User: The target is holo-[acyl-carrier-protein] synthase from Deferribacter.

Target sequence: MLGCDIIEISRIKKAYLKYGEKFLDKILSNTEKKIFMEKEGSKYFYLAGRFAAKEAVVKCEDKKILSYTNIEILNSKTGKPFVKIKGVVRDDLKISISHSKDYAIAVCAKL

Starting nanobody, numbered sequentially along the chain: QVQLQESGGGLVQPGGSLRLSCAASGTDFNDFGAGWYRQAPGKERELVASISFNGELKYAESVEGRFTISRDNVKNTLYLQMNSLKPEDTAMYYCRDELFESWGQGTQVTVSS

Co-folded model of the target and the binder:
């Protein structure tokens, strides 16, 4: 099963600047919010990448997940992203995130 | 303060059509997701149709192909076009803003001869 999503980074930035933490609370888990808050120049790349990754996961799970905050996209010690859903690591879900200047894209594969 | 006002409900015969509207203030439907929900007497409120932040549409299986959700960016209004209405579509229909999780007061749709 495959899921994919793409988002303009500027849309994410505008929504964050308009709604602040209310917007973050709809997308990021508490752990991910801490990571976001530690960033400076790359925080909108991070936020857009996580949004795209969570959408890709939702599509990969046949839209059965109702909340983005139940999906965590974290990095291992080696820097590889991995997925937790409701606190459970999903090794059967592989995720890849990429950015350009203006866009974030993510792909999720369920093996 | 988020304010949502539904309109366009009414009594219609089976096979008929209605268009529901939801006017919003204090939120912008283009800045996150929004949806239409319905509640029949004695039942739980259920999702009918939604549009996500990135424009992805979702429909309840019972209405897919008959109902169309849309939004008007200029008027800040969410629509539900309901075609080929059936008696089982009878319910109170609610608009919801998904960012603030706010509800409107509802508009009644009754499908009966």
């Amino acid at each position: 099963m495959l899921g994919c999503d793409i988002i303009e980074i500027s849309r994410i930035k505008k929504a964050y600047l308009k709604y602040g933490e209310k917007f973050l609370d709809k997308i990021l888990s508490n752990t991910e919010k801490k990571i976001f808050m530690e960033k400076e120049g790359s925080k909108y790349f991070y936020l857009a990448g996580r949004f795209a990754a969570k959408e890709a996961v939702v599509k990969c799970e046949d839209k059965k997940i109702l909340s983005y905050t139940n999906i965590e996209i974290l990095n291992s010690k080696t820097g590889k992203p991995f997925v937790k859903i409701k606190g459970v690591v999903r090794d059967d879900l592989k995720i890849s995130i990429s950015h350009s200047k203006d866009y974030a894209i993510a792909v999720c594969a369920k093996l | 303060q988020v304010q949502l006002q539904e309109s366009g409900g009414g009594l219609v015969q089976p096979g008929g059509s209605l268009r529901l509207s939801c006017a919003a203030s204090g939120t912008d439907f283009n800045d996150f997701g929004a949806g239409w929900y319905r509640q029949a007497p004695g039942k739980e409120r259920e999702l009918v149709a939604s549009i996500s932040f990135n424009g992805e549409l979702k429909y309840a299986e019972s209405v897919e192909g008959r109902f169309t959700i849309s939004r008007d960016n200029v008027k800040n209004t969410l629509y539900l076009q309901m075609n080929s209405l059936k008696p089982e579509d009878t319910a109170m229909y609610y608009c919801r803003d998904e960012l603030f999780e706010s509800w409107g007061q509802g508009t009644q749709v009754t499908v009966s001869s």

Advisor: All structures and binding outcomes here are computed by a model rather than measured.

User: How does binding shift, if at all, with Phe53Lys and Leu99Asn in the binder?

Advisor: It is predicted to shift downward. In CDR2, Phe53 packs against the target's Ile7, Arg11, Ile12, Ala15, Phe23 and Phe51. Lysine gains a salt bridge to target Asp5 but loses Ile12, Ala15 and Phe23. In CDR3, Asn99 trades leucine's packing on target Tyr19 and Lys22 for a hydrogen bond to Tyr19, and the pose moves. Lost hydrophobic contact probably outweighs the polar gains. The starting design remains the parent, the best so far.

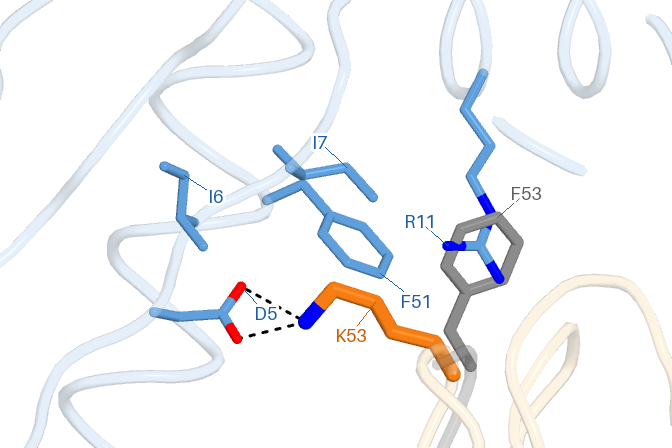
Phe53Lys near target Asp5, Arg11 and Phe51, with the old binder overlaid on the new pose (old side chain gray, new orange, target blue). Dashes in these pictures mark polar contacts in a single prediction; the discussion ignores those that don't recur across predictions.

User: Is binding worse or better with Phe32Leu, Asn54Thr and Leu99Phe?

Advisor: Much worse, the model predicts, and it finds no reliable pose. In the parent, CDR1's Phe32 rests against target Phe23, Lys26, Ile27 and Tyr68, while CDR2's Asn54 hydrogen-bonds to target Asp5. These contacts and Leu99's are disturbed together, so no single change can be blamed.

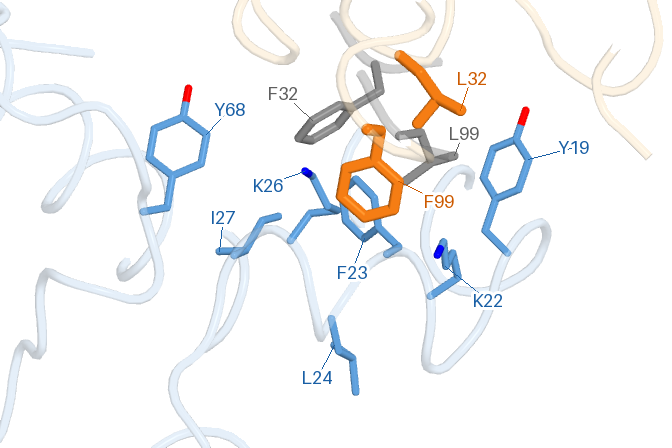
Leu99Phe and Phe32Leu, overlaid on the parent's pose, near target Tyr19, Phe23 and Tyr68.

User: Is Phe32Asn alone a gain, a loss or neutral?

Advisor: A large predicted loss, with no dependable pose. A small polar amide presumably cannot replace the ring on that mostly hydrophobic patch of target helix.

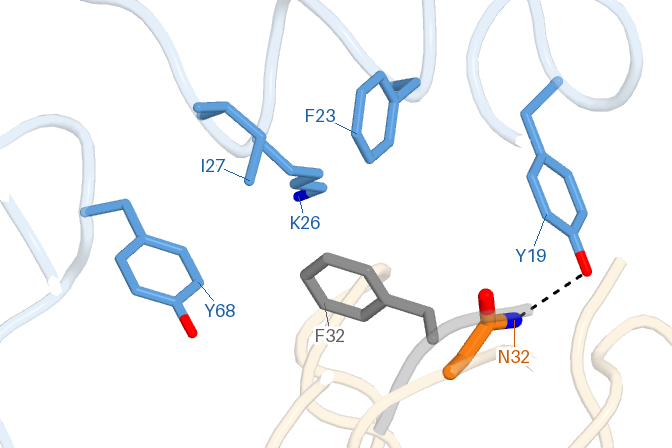
Phe32Asn beside target Phe23, Ile27 and Tyr68.

User: True or false: with Phe32Tyr, the binder no longer binds as well as the parent.

Advisor: False; predicted binding is about the same. Tyrosine keeps the packing on target Phe23 and Lys26, though not on Ile27 and Tyr68, which suggests the ring is what matters. The parent keeps phenylalanine.

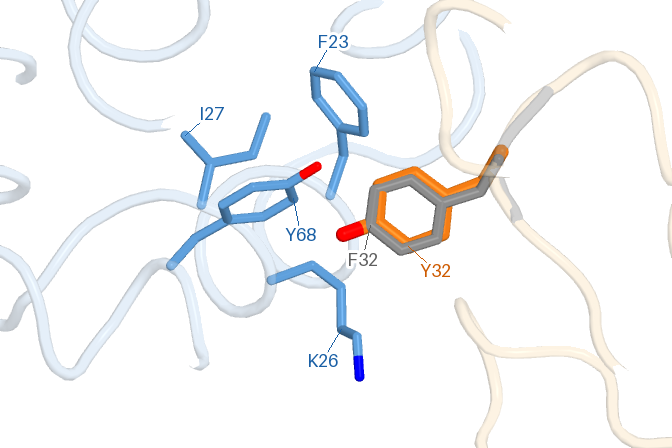
Phe32Tyr beside target Phe23 and Lys26.

User: Is binding impaired by Phe53Ser?

Advisor: Yes, severely in the prediction, and the pose becomes uncertain. Serine is probably too small and polar for the pocket lined by target Ile7, Ile12, Phe23 and Phe51.

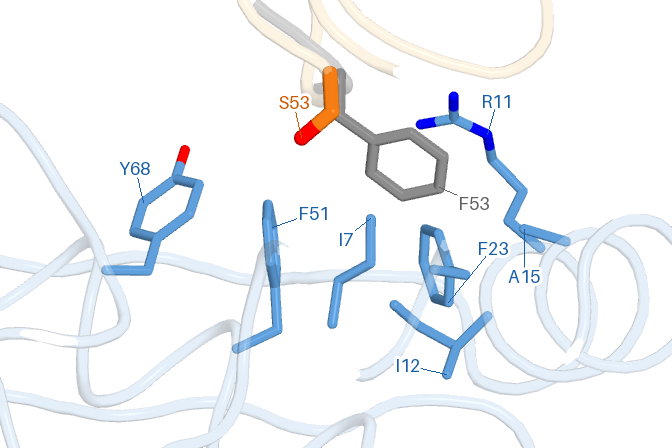
Phe53Ser, overlaid on the parent's pose, among target Ile7, Ile12, Phe23 and Phe51.

User: Is the Leu99Asp version a better binder than the parent?

Advisor: No, it is predicted to be far poorer and cannot be placed reliably. Despite the positive charge of target Lys22, the site seems to prefer leucine's nonpolar contact with that residue and Tyr19. Partly burying a carboxylate is usually costly.

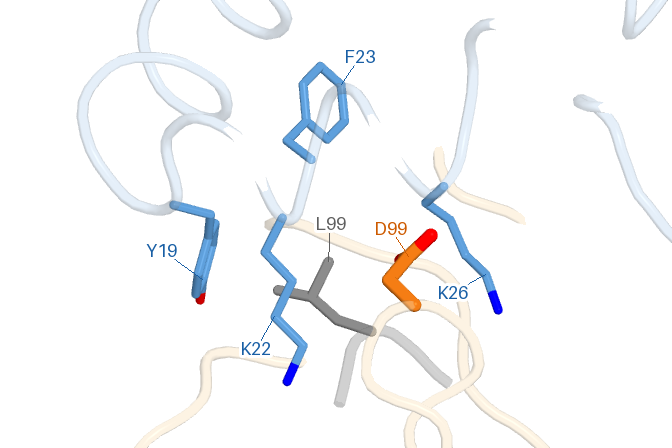
Leu99Asp near target Tyr19 and Lys22.

User: Which way, if any, does binding shift with Glu56Asp, Leu57Ile and Glu101Lys?

Advisor: Sharply downward in the model, leaving no trustworthy pose. The parent's Glu56 and Glu101 form salt bridges with target Lys59 and Lys26 respectively, while its Leu57 only grazes target Lys63. Reversing the charge facing Lys26 is a plausible cause, though this trial does not isolate it.

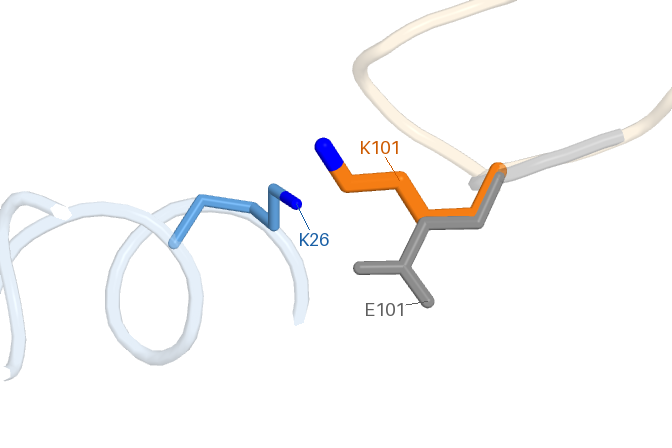
Glu101Lys, overlaid on the parent's pose, near target Lys26.

User: Do Glu98Asp and Phe100Val make binding worse or better?

Advisor: Far worse by prediction, with the pose unresolved. In the parent's CDR3, Glu98 makes a backbone hydrogen bond to target Lys26, and Phe100 lies against target Tyr19 and Lys22. Shortening both side chains may remove packing or reshape the loop.

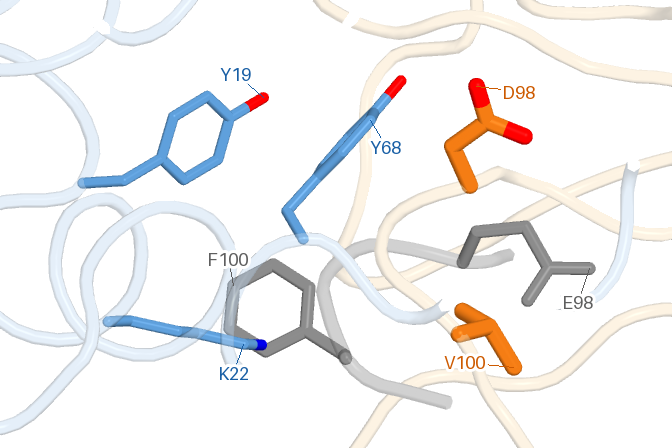
Glu98Asp and Phe100Val near target Tyr19, Lys22 and Tyr68.

User: Label Ser52Thr with Phe53Tyr and Leu99Ile as gain, loss or neutral.

Advisor: A predicted loss, without a convincing pose. The parent's Ser52 just brushes target Glu55, but the other positions make substantial packing contacts. A hydroxyl at binder position 53 or altered branching at 99 might spoil the fit.

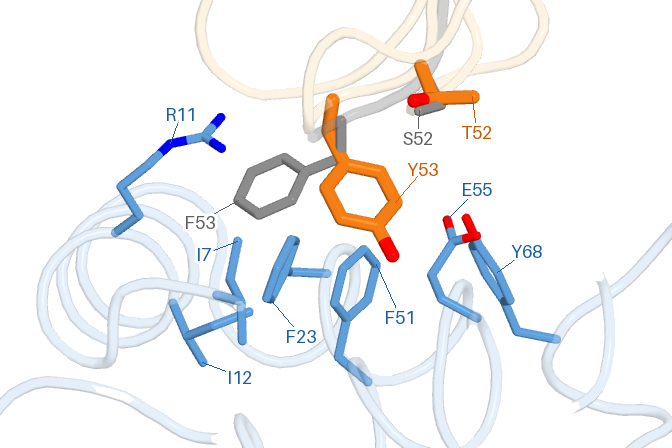
Phe53Tyr and Ser52Thr, overlaid on the parent's pose, near target Phe51 and Glu55.

User: True or false: Phe53Tyr with Glu101Gly binds less well than the parent.

Advisor: True, the model expects weaker binding and settles on no firm pose. Glycine cannot form the salt bridge to target Lys26, and tyrosine brings a polar tip to a hydrophobic pocket. Both trials with Tyr53 fare worse, but neither tests it alone.

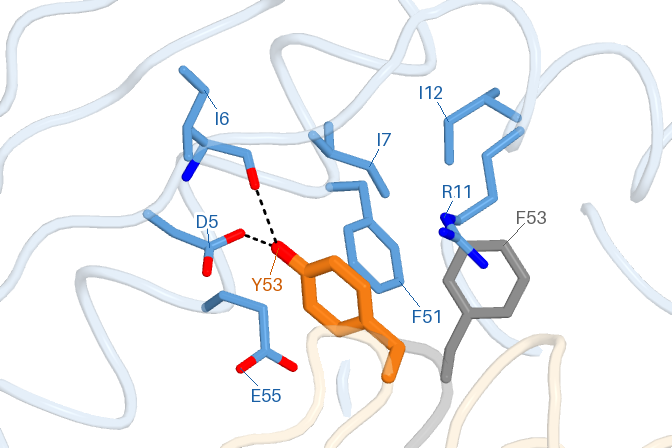
Phe53Tyr near target Ile7, Ile12 and Phe51.

User: Do Asn54Ser and Phe100His impair binding?

Advisor: Not at all; predicted binding is greatly enhanced. Ser54 keeps asparagine's hydrogen bond to target Asp5 and packing on Phe51, and adds a hydrogen bond to target Glu55. His100 stays against target Lys22 but gives up Tyr19. A compact hydroxyl may suit the two acids, although the credit belongs to the pair of changes. Both carry forward into the new parent.

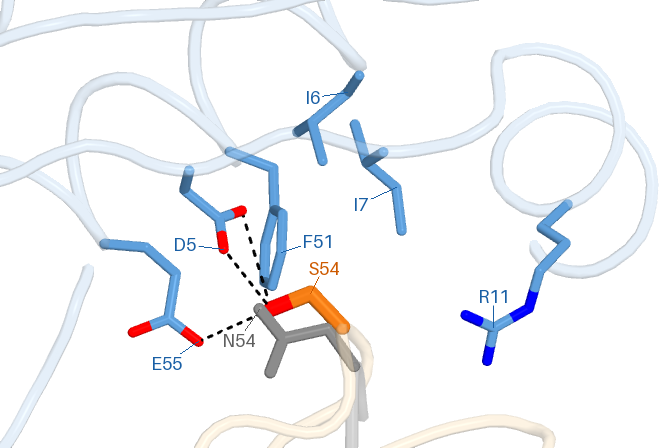
Asn54Ser near target Asp5, Phe51 and Glu55.

User: Does a version with Phe32Trp, Ser54Asp and Lys58Glu bind better than this parent?

Advisor: No, it is a far poorer binder in the model, with no credible pose. Aspartate puts negative charge where Ser54 bonds to target Asp5 and Glu55, tryptophan may crowd Phe32's site, and glutamate replaces a lysine that packs on target Lys63. Any of these could contribute.

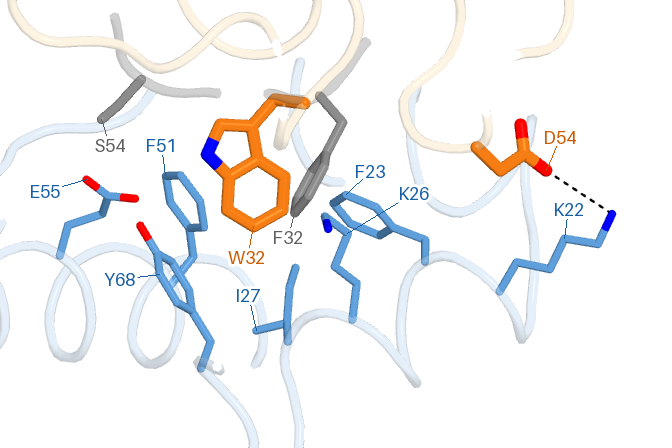
Phe32Trp and Ser54Asp near target Phe23, Glu55 and Tyr68.

User: Does binding shift with Asp28Asn?

Advisor: It is not predicted to shift appreciably. This CDR1 aspartate only skims target Lys18 and Tyr19, and asparagine skims Tyr19 alone, so little seems to be at stake. The parent keeps Asp28.

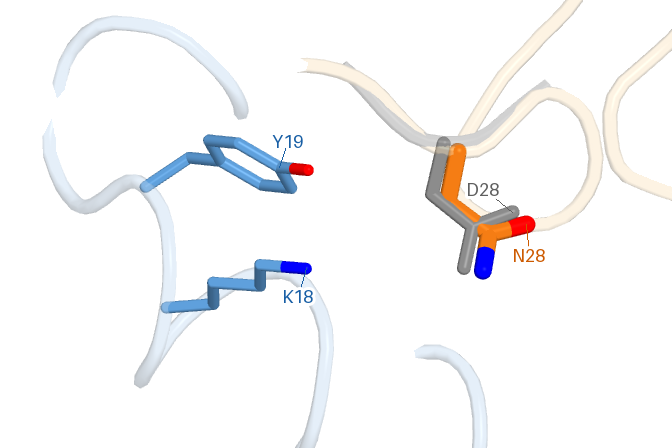
Asp28Asn near target Lys18 and Tyr19.

User: Is binding worse or better with Phe53Met?

Advisor: Better, the model predicts. Methionine retains the backbone hydrogen bond to target Arg11 and the packing on Arg11, Ile12, Phe23 and Phe51. It loses target Ile7, and the binder's Ser54 loses its bond to target Glu55, so the contacts do not explain the gain. A flexible hydrophobic chain may simply fit more comfortably. Met53 joins the parent.

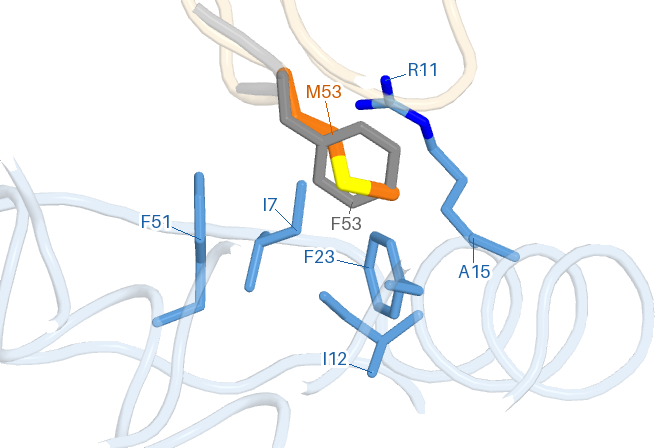
Phe53Met among target Arg11, Ile12, Phe23 and Phe51.

User: Gain, loss or neutral for Met53Leu, Glu56Asn and Glu101Asp?

Advisor: Neutral in the prediction. Leu53 occupies the same pocket, gaining packing on target Ile7 and losing it on Arg11. Asn56 exchanges the salt bridge to target Lys59 for hydrogen bonds to Asp5, Glu55 and Lys59, while Asp101 preserves the bridge to target Lys26. The binder's Leu57 loses a backbone hydrogen bond to target Lys63. Gains and losses may cancel, and the parent stands.

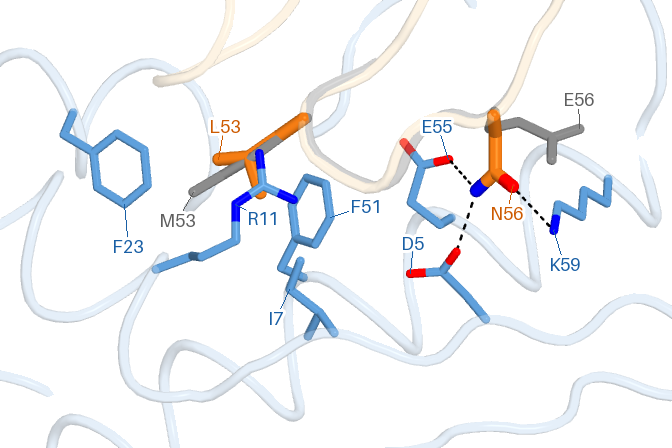
Met53Leu and Glu56Asn near target Asp5, Phe51, Glu55 and Lys59.

User: True or false: Asn30Lys leaves the binder weaker than the parent.

Advisor: False; it is expected to bind about as well. This CDR1 position loses its side-chain hydrogen bond to target Arg11 but keeps the backbone one. The binder's Asp28 gains a salt bridge to target Lys18, perhaps compensating. The parent keeps Asn30.

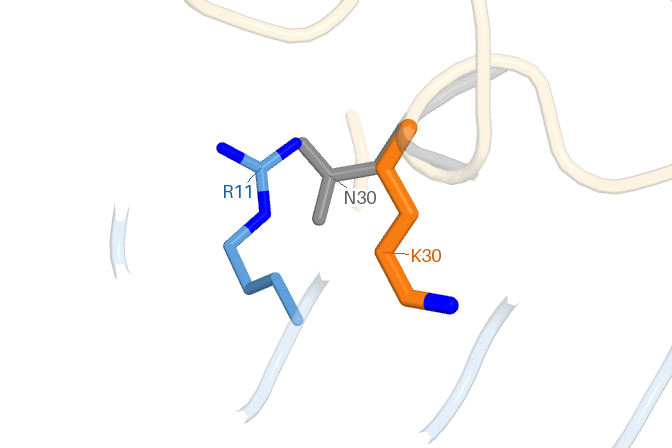
Asn30Lys beside target Arg11.

User: Is binding impaired by Lys58Arg?

Advisor: No, it is preserved in the model. Both side chains hydrogen-bond to the backbone of target Ile65, and packing moves from target Lys63 to Val58. It looks like an even exchange, and the parent is unchanged.

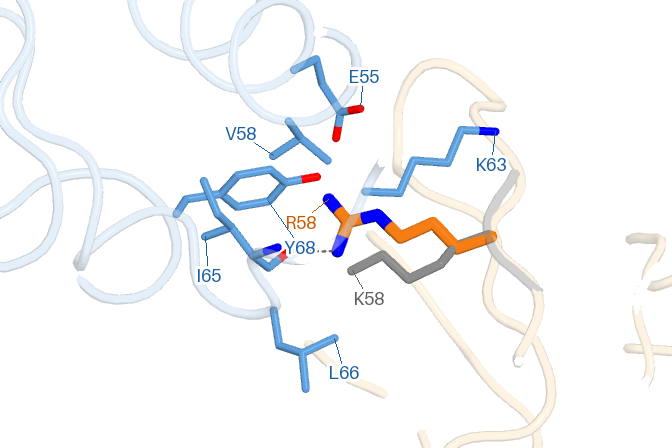
Lys58Arg near target Val58, Lys63 and Ile65.

User: Do Glu56Asn, Lys58Arg and Glu101Asp together make a better binder than the parent?

Advisor: Yes, this is predicted to be the better binder. Asn56 again swaps a salt bridge for hydrogen bonds to target Asp5, Glu55 and Lys59; an amide can partner acids and bases alike. Arg58 now bonds to the backbone of target Lys63 as well as Ile65, and Asp101 holds target Lys26. Arg58 is neutral alone, as are the other two alongside Leu53, so the benefit may depend on the combination. All three carry forward.

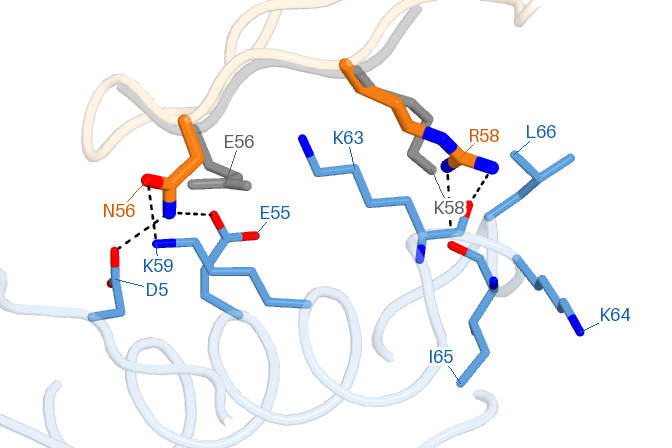
Glu56Asn and Lys58Arg near target Asp5, Glu55, Lys59, Lys63 and Ile65.

User: Which design is best overall?

Advisor: That one, carrying Phe53Met, Asn54Ser, Glu56Asn, Lys58Arg, Phe100His and Glu101Asp. It is predicted to bind far better than the starting design, with a confidently modelled interface.

Final sequence: QVQLQESGGGLVQPGGSLRLSCAASGTDFNDFGAGWYRQAPGKERELVASISMSGNLRYAESVEGRFTISRDNVKNTLYLQMNSLKPEDTAMYYCRDELHDSWGQGTQVTVSS

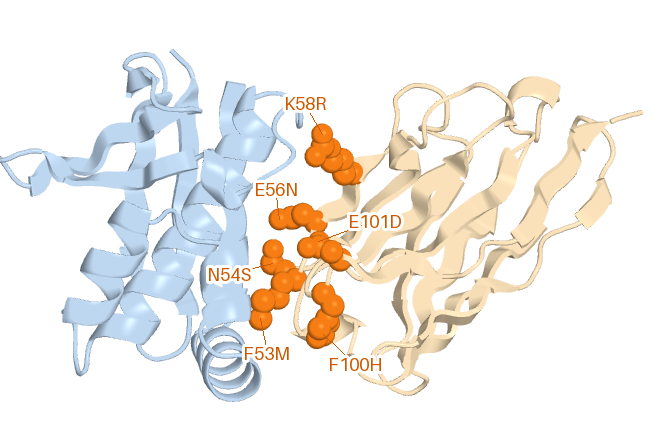
The final complex, with the target pale blue, the binder pale orange and side chains that differ from the start as orange spheres.

User: What does this target want from a binder?

Advisor: The predictions favor hydrophobic anchors at three binder positions. Position 53 suits methionine, which outperforms phenylalanine against target Ile12, Phe23 and Phe51. Position 32 suits phenylalanine or tyrosine against target Phe23 and Lys26, and position 99 suits leucine against target Tyr19 and Lys22.

Around these, they favor uncharged hydrogen-bonding residues, Ser54 and Asn56, facing target Asp5 and Glu55. The best design also has Arg58 reaching the target's loop backbone, His100 against target Lys22, an acid at 101 for target Lys26, and the unvaried Asp31 pairing with target Lys18.

They argue against small polar or charged residues at the anchors. Tyrosine at 53, an acid at 54 and losing the acid at 101 also look unfavorable, though those are tested only alongside other changes.